The target is a FAS1 domain-containing protein from unclassified Brevundimonas.

Target sequence: MTRAPILLAVLCALAACEREAAPSQPSAPPVAQPQPTSTVWGGMTARPDLTTFTDSAAAAGAEPLLRSGGPWTVFAPTNDAFAKLPVEQREPLLKPENRDALRALITYHIIPGRLTTADLAARATAAGGVFDLTTVEGGALKVAFRDGRLTIMDGSGAIATIAEPDEASANGVFHTLGTALQKNSPSG

Starting minibinder: QSFYEKLFEAVQKLIQSGDLTEKEKEVVYQVVRFLIKKNPDYEIFFEEEFKKRKLPKEFLEGHPNPDEETIKQIIEELRELFKEKKQ

This is the structural model for those sequences.
């Protein structure tokens, strides 16, 4: 192939990206990062900032679901997110007699399907800015996308935003939240 | 947070209760403007709800945001209007 000006132009464009666009680091490929070989359960339990959520999910009997089912999208509230809940809501969930309520809370954070932030934004845009997700618990979350910003509203009317998005796993994806989601307003 | 979430829920129930009188619309607009001032992320969600109910979103403009004392009065009005709608 002695005359490949089109192929050479393509290679020059790639080489130009390596030489011309390189000033804004980091154009280097990622260092050998672990591929997602674990489930969403494995990925979340490896995170020390998610221990309240994962311990609660295990206590509620949701671990088998997250370990072997899917694909799942999990909105995983951080430990700080749980700490924002009023103590009168948070502490009763730790009691064994409230396991069904804890399971409802946990499964309200789980969505069937693999939904990255790009997928959520695309669905919201296609729906005119806001669309509903149905959780495994059965309640809905509203997802909005405007001006490059994803926002989640739960059934209680609380607003949550994604802190660390798109944590990929073999059977799904999880996003961390700065707010624990609730299907209904607390009593009152 | 609990206060704002309860207020959101009350105004949503009023919006969803059916046809709104002009007084009920004014209460809705003041509460929605108060919530949006407290958290602008509410705006897109109320815009969707107003579109579903065919309420003009232009009514959110031109009114001063209520202060906390005014909101207490509006909460009492919401409770009365909600009772009337459910009765």
């Amino acid at each position: 192939m002695t005359r490949a000006p089109i192929l050479l132009a393509v290679l020059c464009a790639l080489a130009a990206c390596e030489r011309e666009a390189a000033p804004s680091q980091p154009s280097a490929p990622p260092v050998a990062q672990p591929q997602p070989t674990s489930t969403v359960w494995g990925g979340m339990t490896a995170r020390p900032d998610l221990t309240t959520f994962t311990d609660s999910a295990a206590a509620a009997g949701a671990e088998p679901l997250l370990r072997s089912g899917g694909p799942w999208t999990v909105f995983a509230p951080t430990n700080d997110a749980f700490a924002k809940l009023p103590v009168e809501q948070r502490e009763p969930l730790l009691k064994p007699e409230n396991r069904d309520a804890l399971r409802a809370l946990i499964t309200y954070h789980i969505i069937p399907g693999r939904l990255t932030t790009a997928d959520l934004a695309a669905r919201a845009t296609a729906a005119g800015g806001v669309f509903d997700l149905t959780t495994v618990e059965g309640g809905a979350l509203k997802v909005a996308f405007r001006d490059g910003r994803l926002t989640i509203m739960d059934g209680s009317g609380a607003i949550a935003t994604i802190a660390e998005p798109d944590e990929a796993s073999a059977n799904g994806v999880f996003h961390t939240l700065g707010t624990a989601l609730q299907k209904n307003s607390p009593s009152g | 947070q609990s206060f704002y979430e309860k207020l959101f829920e009350a105004v949503q129930k009023l919006i969803q209760s059916g046809d709104l009188t002009e007084k009920e619309k004014e209460v809705v607009y003041q509460v929605v403007r108060f919530l949006i001032k407290k958290n602008p992320d509410y705006e897109i969600f109320f815009e969707e709800e107003f579109k579903k109910r065919k309420l003009p979103k232009e009514f959110l403009e031109g009114h001063p945001n209520p202060d906390e004392e005014t909101i207490k009065q509006i909460i009492e009005e919401l409770r009365e209007l909600f009772k009337e709608k459910k009765q």

Every structure and outcome here reflects how a computational model sees the interface, and none is a laboratory measurement.

Round 1 makes the binder replacements E9->Y, Y42->W and F45->H. E9 hydrogen-bonds to the target's S185, Y42 lies against its M153 and I159 and bonds to its G157 backbone, and F45 covers its V130, K142, A144, T151, M153 and I159. The variant scores far below the starting design, which remains the reference. No reliable binding mode emerges, perhaps because polar histidine suits that largely nonpolar patch poorly and tryptophan cannot reproduce tyrosine's bond.

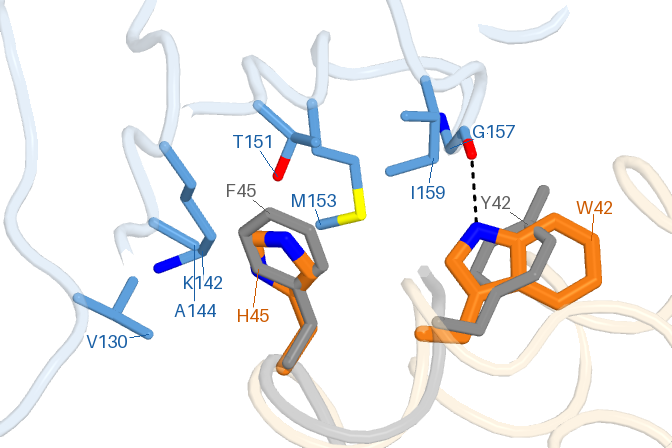
F45->H and Y42->W near the target's V130, M153, G157 and I159, with old side chains gray, new ones orange and target residues blue. Here and below, any dashes link polar atoms that lie close in one sampled model; the text counts only contacts that most of the models share.

Round 2 tries E48->D, shortening a helix 3 side chain that rests on the target's V130. Computed binding goes up, and this becomes the reference. D48 keeps both the charge and the V130 contact, so the contacts leave the gain unexplained.

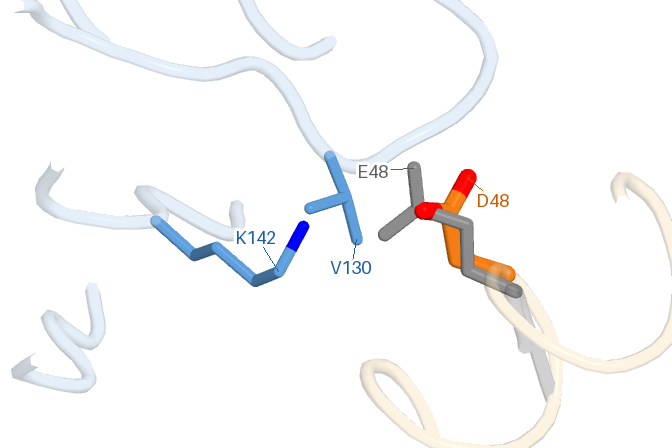
E48->D beside the target's V130 and K142.

Round 3 combines Y42->L, F45->Y and D48->R, changing both aromatics over the target's M153 and I159 and the acid next to its V130. The set is predicted to be highly deleterious and is dropped. The model cannot place this binder confidently. Leucine gives up the ring and hydroxyl at 42, while arginine may be repelled by the target's K142.

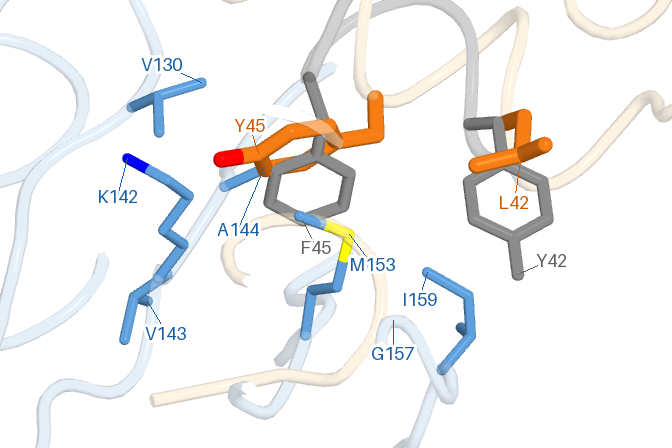
F45->Y and Y42->L, overlaid on the reference pose, near the target's V130, M153 and I159.

In round 4, K6->G, E43->Y and F45->L alter a lysine grazing the target's S185, P186 and G188, a glutamate grazing its R146, and the broadly packed phenylalanine. Computed binding falls sharply, so the reference stands. The docking is uncertain, but leucine probably fills less of the patch than a ring, and glycine may loosen helix 1.

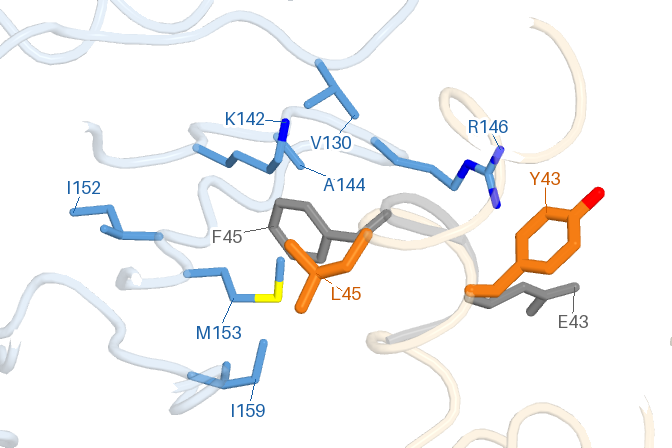
F45->L and E43->Y, overlaid on the reference pose, near the target's A144, R146 and M153.

Round 5 brings N39->H, F45->V and D48->Y. The loop residue N39 only brushes the target's I159, while F45 and D48 share its V130. This variant scores far below the reference and is discarded. It has no dependable pose, plausibly because valine is too short to span the surface from V130 to I159.

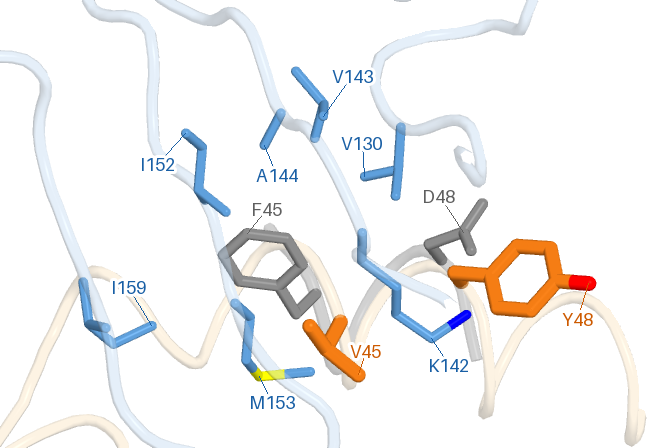
F45->V and D48->Y, overlaid on the reference pose, near the target's V130, K142 and I159.

Round 6 applies E5->L, F8->H, I44->D and F45->L. E5 touches the target's A158, F8 its M153 and G157, and I44 its G129, V130, A144 and R146, beside the F45 patch. The combination is predicted to be severely damaging and is not kept. No convincing complex forms, possibly because so much nonpolar surface turns polar or shrinks at once.

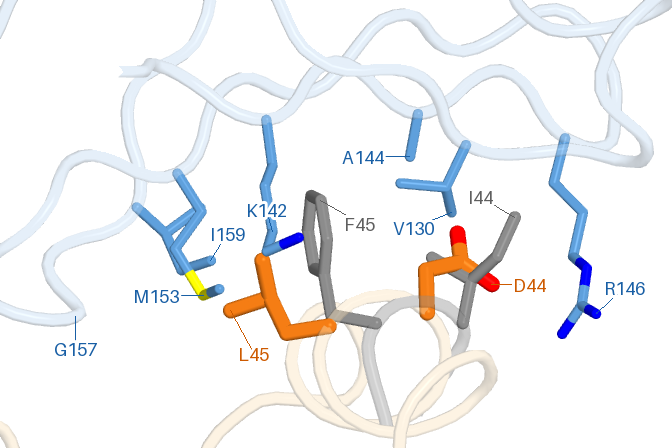
F45->L and I44->D, overlaid on the reference pose, near the target's V130, A144 and R146.

Round 7 tests E5->M, E9->N and I44->V, at residues meeting the target's A158, its S185 and its surface around A144, respectively. The variant scores above the reference and takes its place. M5 now lies on G157, and N9 bonds to the S156 backbone as well as S185, while V44 holds A144 and R146 but loses G129 and V130. Asparagine's amide can both donate and accept hydrogen bonds, which may suit this target loop and offset the lost packing.

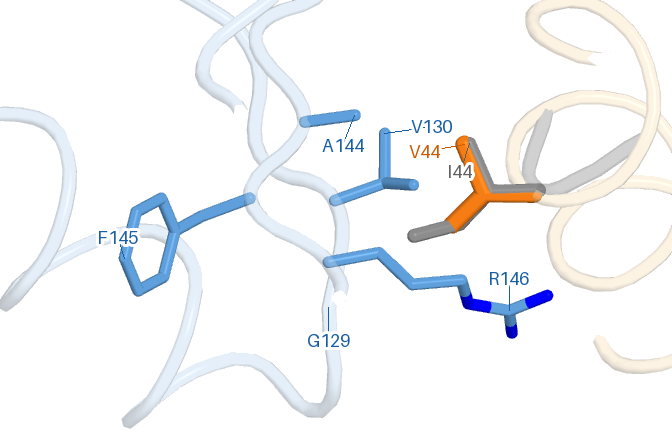
I44->V near the target's G129, V130, A144 and R146.

Round 8 follows with M5->G, F8->Y and V44->I. M5 and F8 both touch the target's G157, F8 also meets its M153, and V44 sits on its A144 and R146. These replacements are predicted to be beneficial and are carried forward. I44 regains G129 and V130, Y8 keeps M153, and G5 only skims the loop. The binder's K6 also settles on the target's P186, and N9 bonds to the G155 backbone. Restored packing and a better seated helix 1 may both contribute.

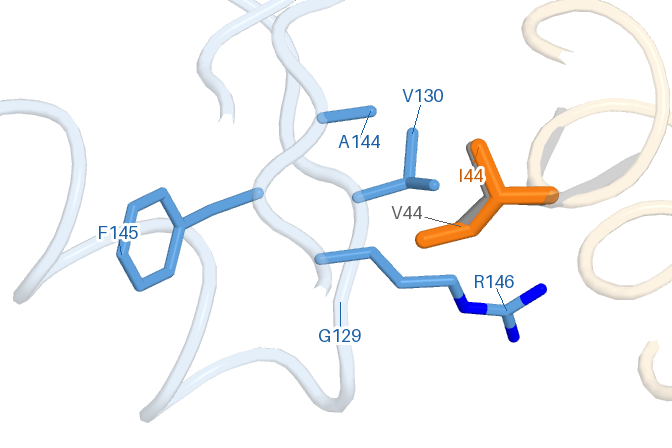
V44->I near the target's G129, V130, A144 and R146.

Round 9 introduces D41->L, Y42->I and D48->F. D41 forms a salt bridge with the target's R149 and touches its T151 and I159, Y42 bonds to its G157, and D48 contacts its V130. Computed binding drops steeply, leaving the reference in place. The model finds no trustworthy arrangement. Nonpolar side chains can make neither the salt bridge nor the hydrogen bond, a likely cost.

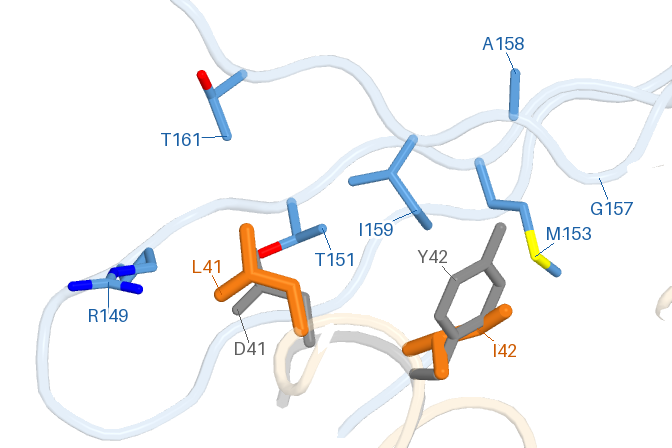
D41->L and Y42->I near the target's R149, T151, G157 and I159.

Round 10 makes K6->E, F45->W and D48->Y, changing the lysine on the target's S185 and P186, the ring over its A144 and M153, and the acid by its V130. The result scores far below the reference and is set aside. W45 adds V143 and a hydrogen bond to T151, Y48 stays on V130, and E6 trades P186 for a bond to S187. The binder's I44, however, loses G129 and V130, suggesting that the bulkier rings displace their neighbor.

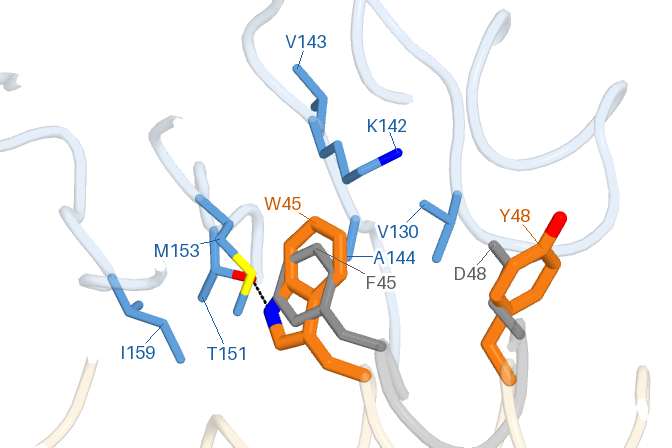
F45->W and D48->Y near the target's V130, V143 and T151.

Round 11 involves F3->S, Q16->K, V32->A and H63->F, all at positions without lasting target contact. The group is predicted to be advantageous and becomes the reference. The new residues make no steady contact either, so any effect is presumably indirect, perhaps through the binder's fold.

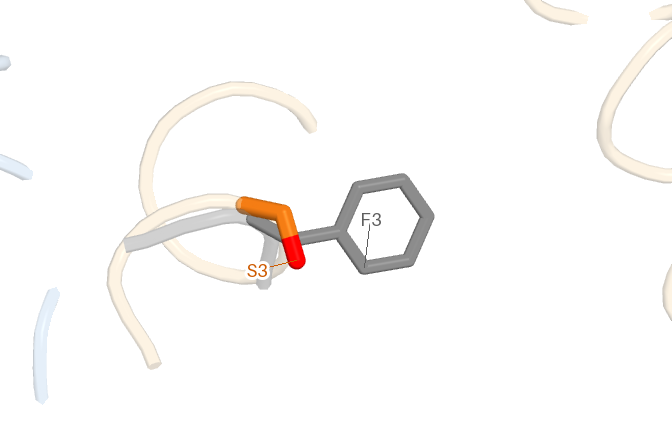
F3->S, with no target residue close enough to draw.

Round 12 tries Y4->L, S17->M and G62->L, again at residues that do not consistently reach the target. The set is predicted to be neutral, and the reference is retained. These side chains also stay clear of the interface, which probably explains the lack of change.

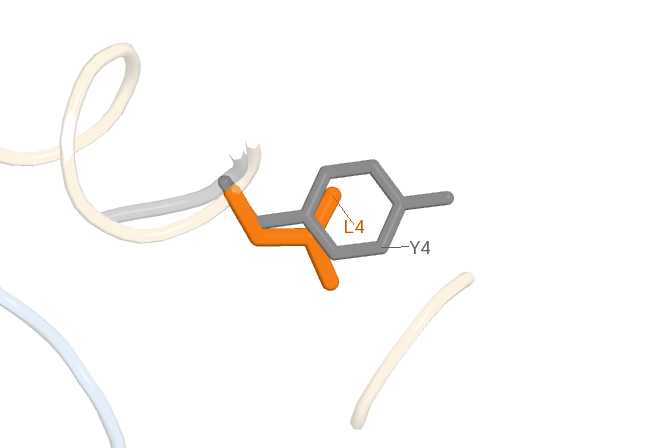
Y4->L, with no target residue close enough to draw.

Round 13 combines Y8->M, Y42->E, E43->D and F45->R. The three aromatics all lie against the target's M153, and E43 glances off its R146. Computed binding goes down heavily, and the variant is rejected. Its placement is unresolved, but charges at 42 and 45 would likely be costly to bury against M153 and I159.

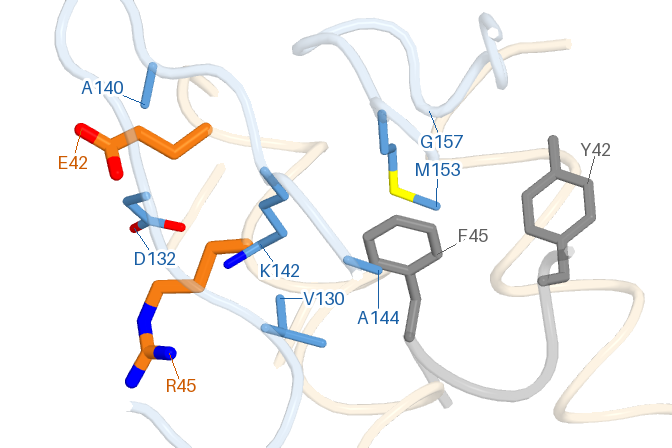
F45->R and Y42->E, overlaid on the reference pose, near the target's V130, K142 and M153.

Round 14 applies G5->P, E43->V, F45->Y and D48->S. G5 and E43 lie at the fringes of the target's S156 to A158 loop and R146, respectively, while F45 and D48 meet its V130. The replacements are predicted to be tolerated, scoring about level with the reference, which stays. P5 rests on G157 and A158, V43 on R146, and S48 on V130. Y45 preserves most of the ring's packing and hydrogen-bonds to T151 and the M153 backbone. Tyrosine thus seems to fit here, which points toward the other replacements in round 3.

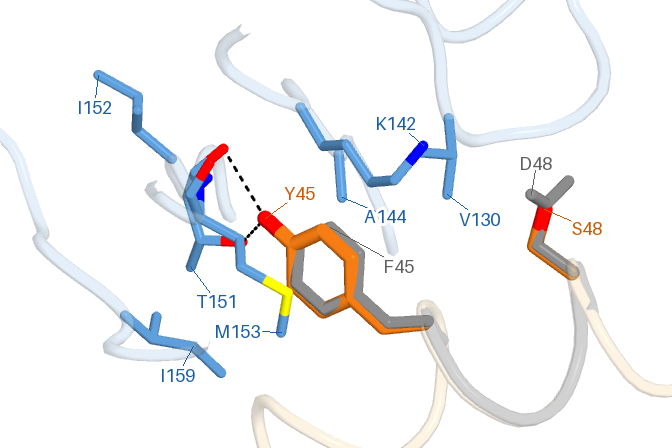
F45->Y and D48->S near the target's V130, T151 and M153.

Round 15 tests G5->F, N9->Y and F45->M. G5 skims the target loop whose G155 and S156 backbone N9 bonds to, and F45 spans the strands from V130 to I159. This variant scores far below the reference and is not adopted. F5 and Y9 pack against the loop, but the N9 bonds disappear, as does the binder's K6 bond to the target's P186. M45 retains only A144, T151 and M153, and Y42 slips off M153. Extra bulk on helix 1 apparently cannot make up for these losses.

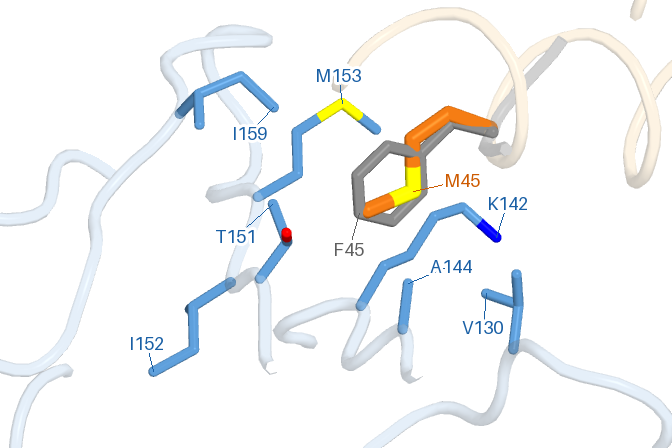
F45->M near the target's V130, A144, T151 and M153.

Round 16 brings K6->E, Y8->F and Y42->A. K6 lies along the target's S185 and P186 and bonds to the latter's backbone, Y8 touches its M153, and Y42 its M153, I159 and G157. The change is predicted to be strongly deleterious, so the reference holds. F8 adds S156 and G157, but E6 and A42 hardly reach the target, and N9 loses its backbone bonds. Weaker anchoring of both helices is the likely cause.

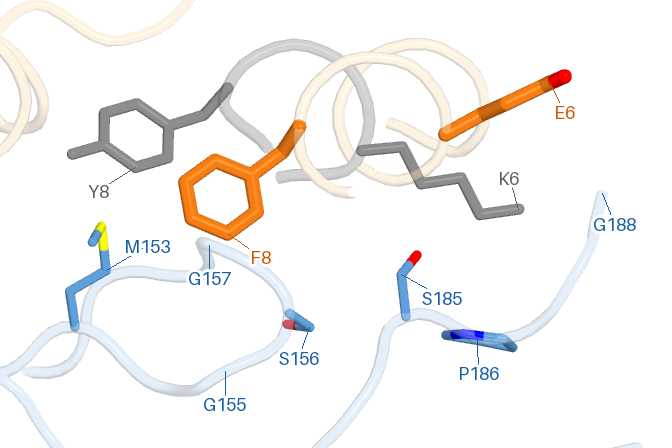
K6->E and Y8->F near the target's M153, G157, S185 and P186.

The best design is the round 11 variant, which scores far above the start and has a confidently predicted interface. It carries F3->S, E5->G, F8->Y, E9->N, Q16->K, V32->A, E48->D and H63->F.

Final sequence: QSSYGKLYNAVQKLIKSGDLTEKEKEVVYQVARFLIKKNPDYEIFFEDEFKKRKLPKEFLEGFPNPDEETIKQIIEELRELFKEKKQ

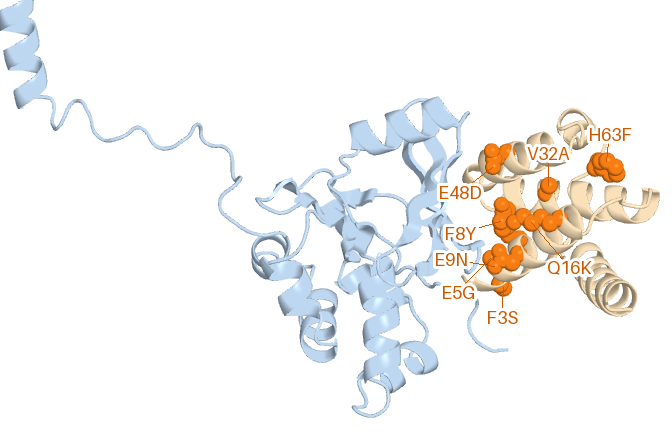
The final complex, with the target pale blue, the binder pale orange and side chains that differ from the start as orange spheres.

The predictions favor a helix 3 that lays nonpolar side chains across the target's strands. That means phenylalanine, or perhaps tyrosine, at 45, tyrosine at 42 reaching the G157 backbone, and isoleucine at 44 covering V130 and A144. Around them, the acids D41 and E47 pair with the target's R149 and R146, and a short polar residue suits 48. On helix 1, the model favors lysine at 6 against the target's P186, an aromatic at 8 on its M153, and asparagine at 9 bonding to its G155 and S156 backbone.

The changes to avoid appear to be non-aromatic residues, histidine or tryptophan at 45, loss of Y42 or K6, and bulky side chains at 9 or 48. Only E48->D was tested alone, so the other preferences are inferences from replacements made together.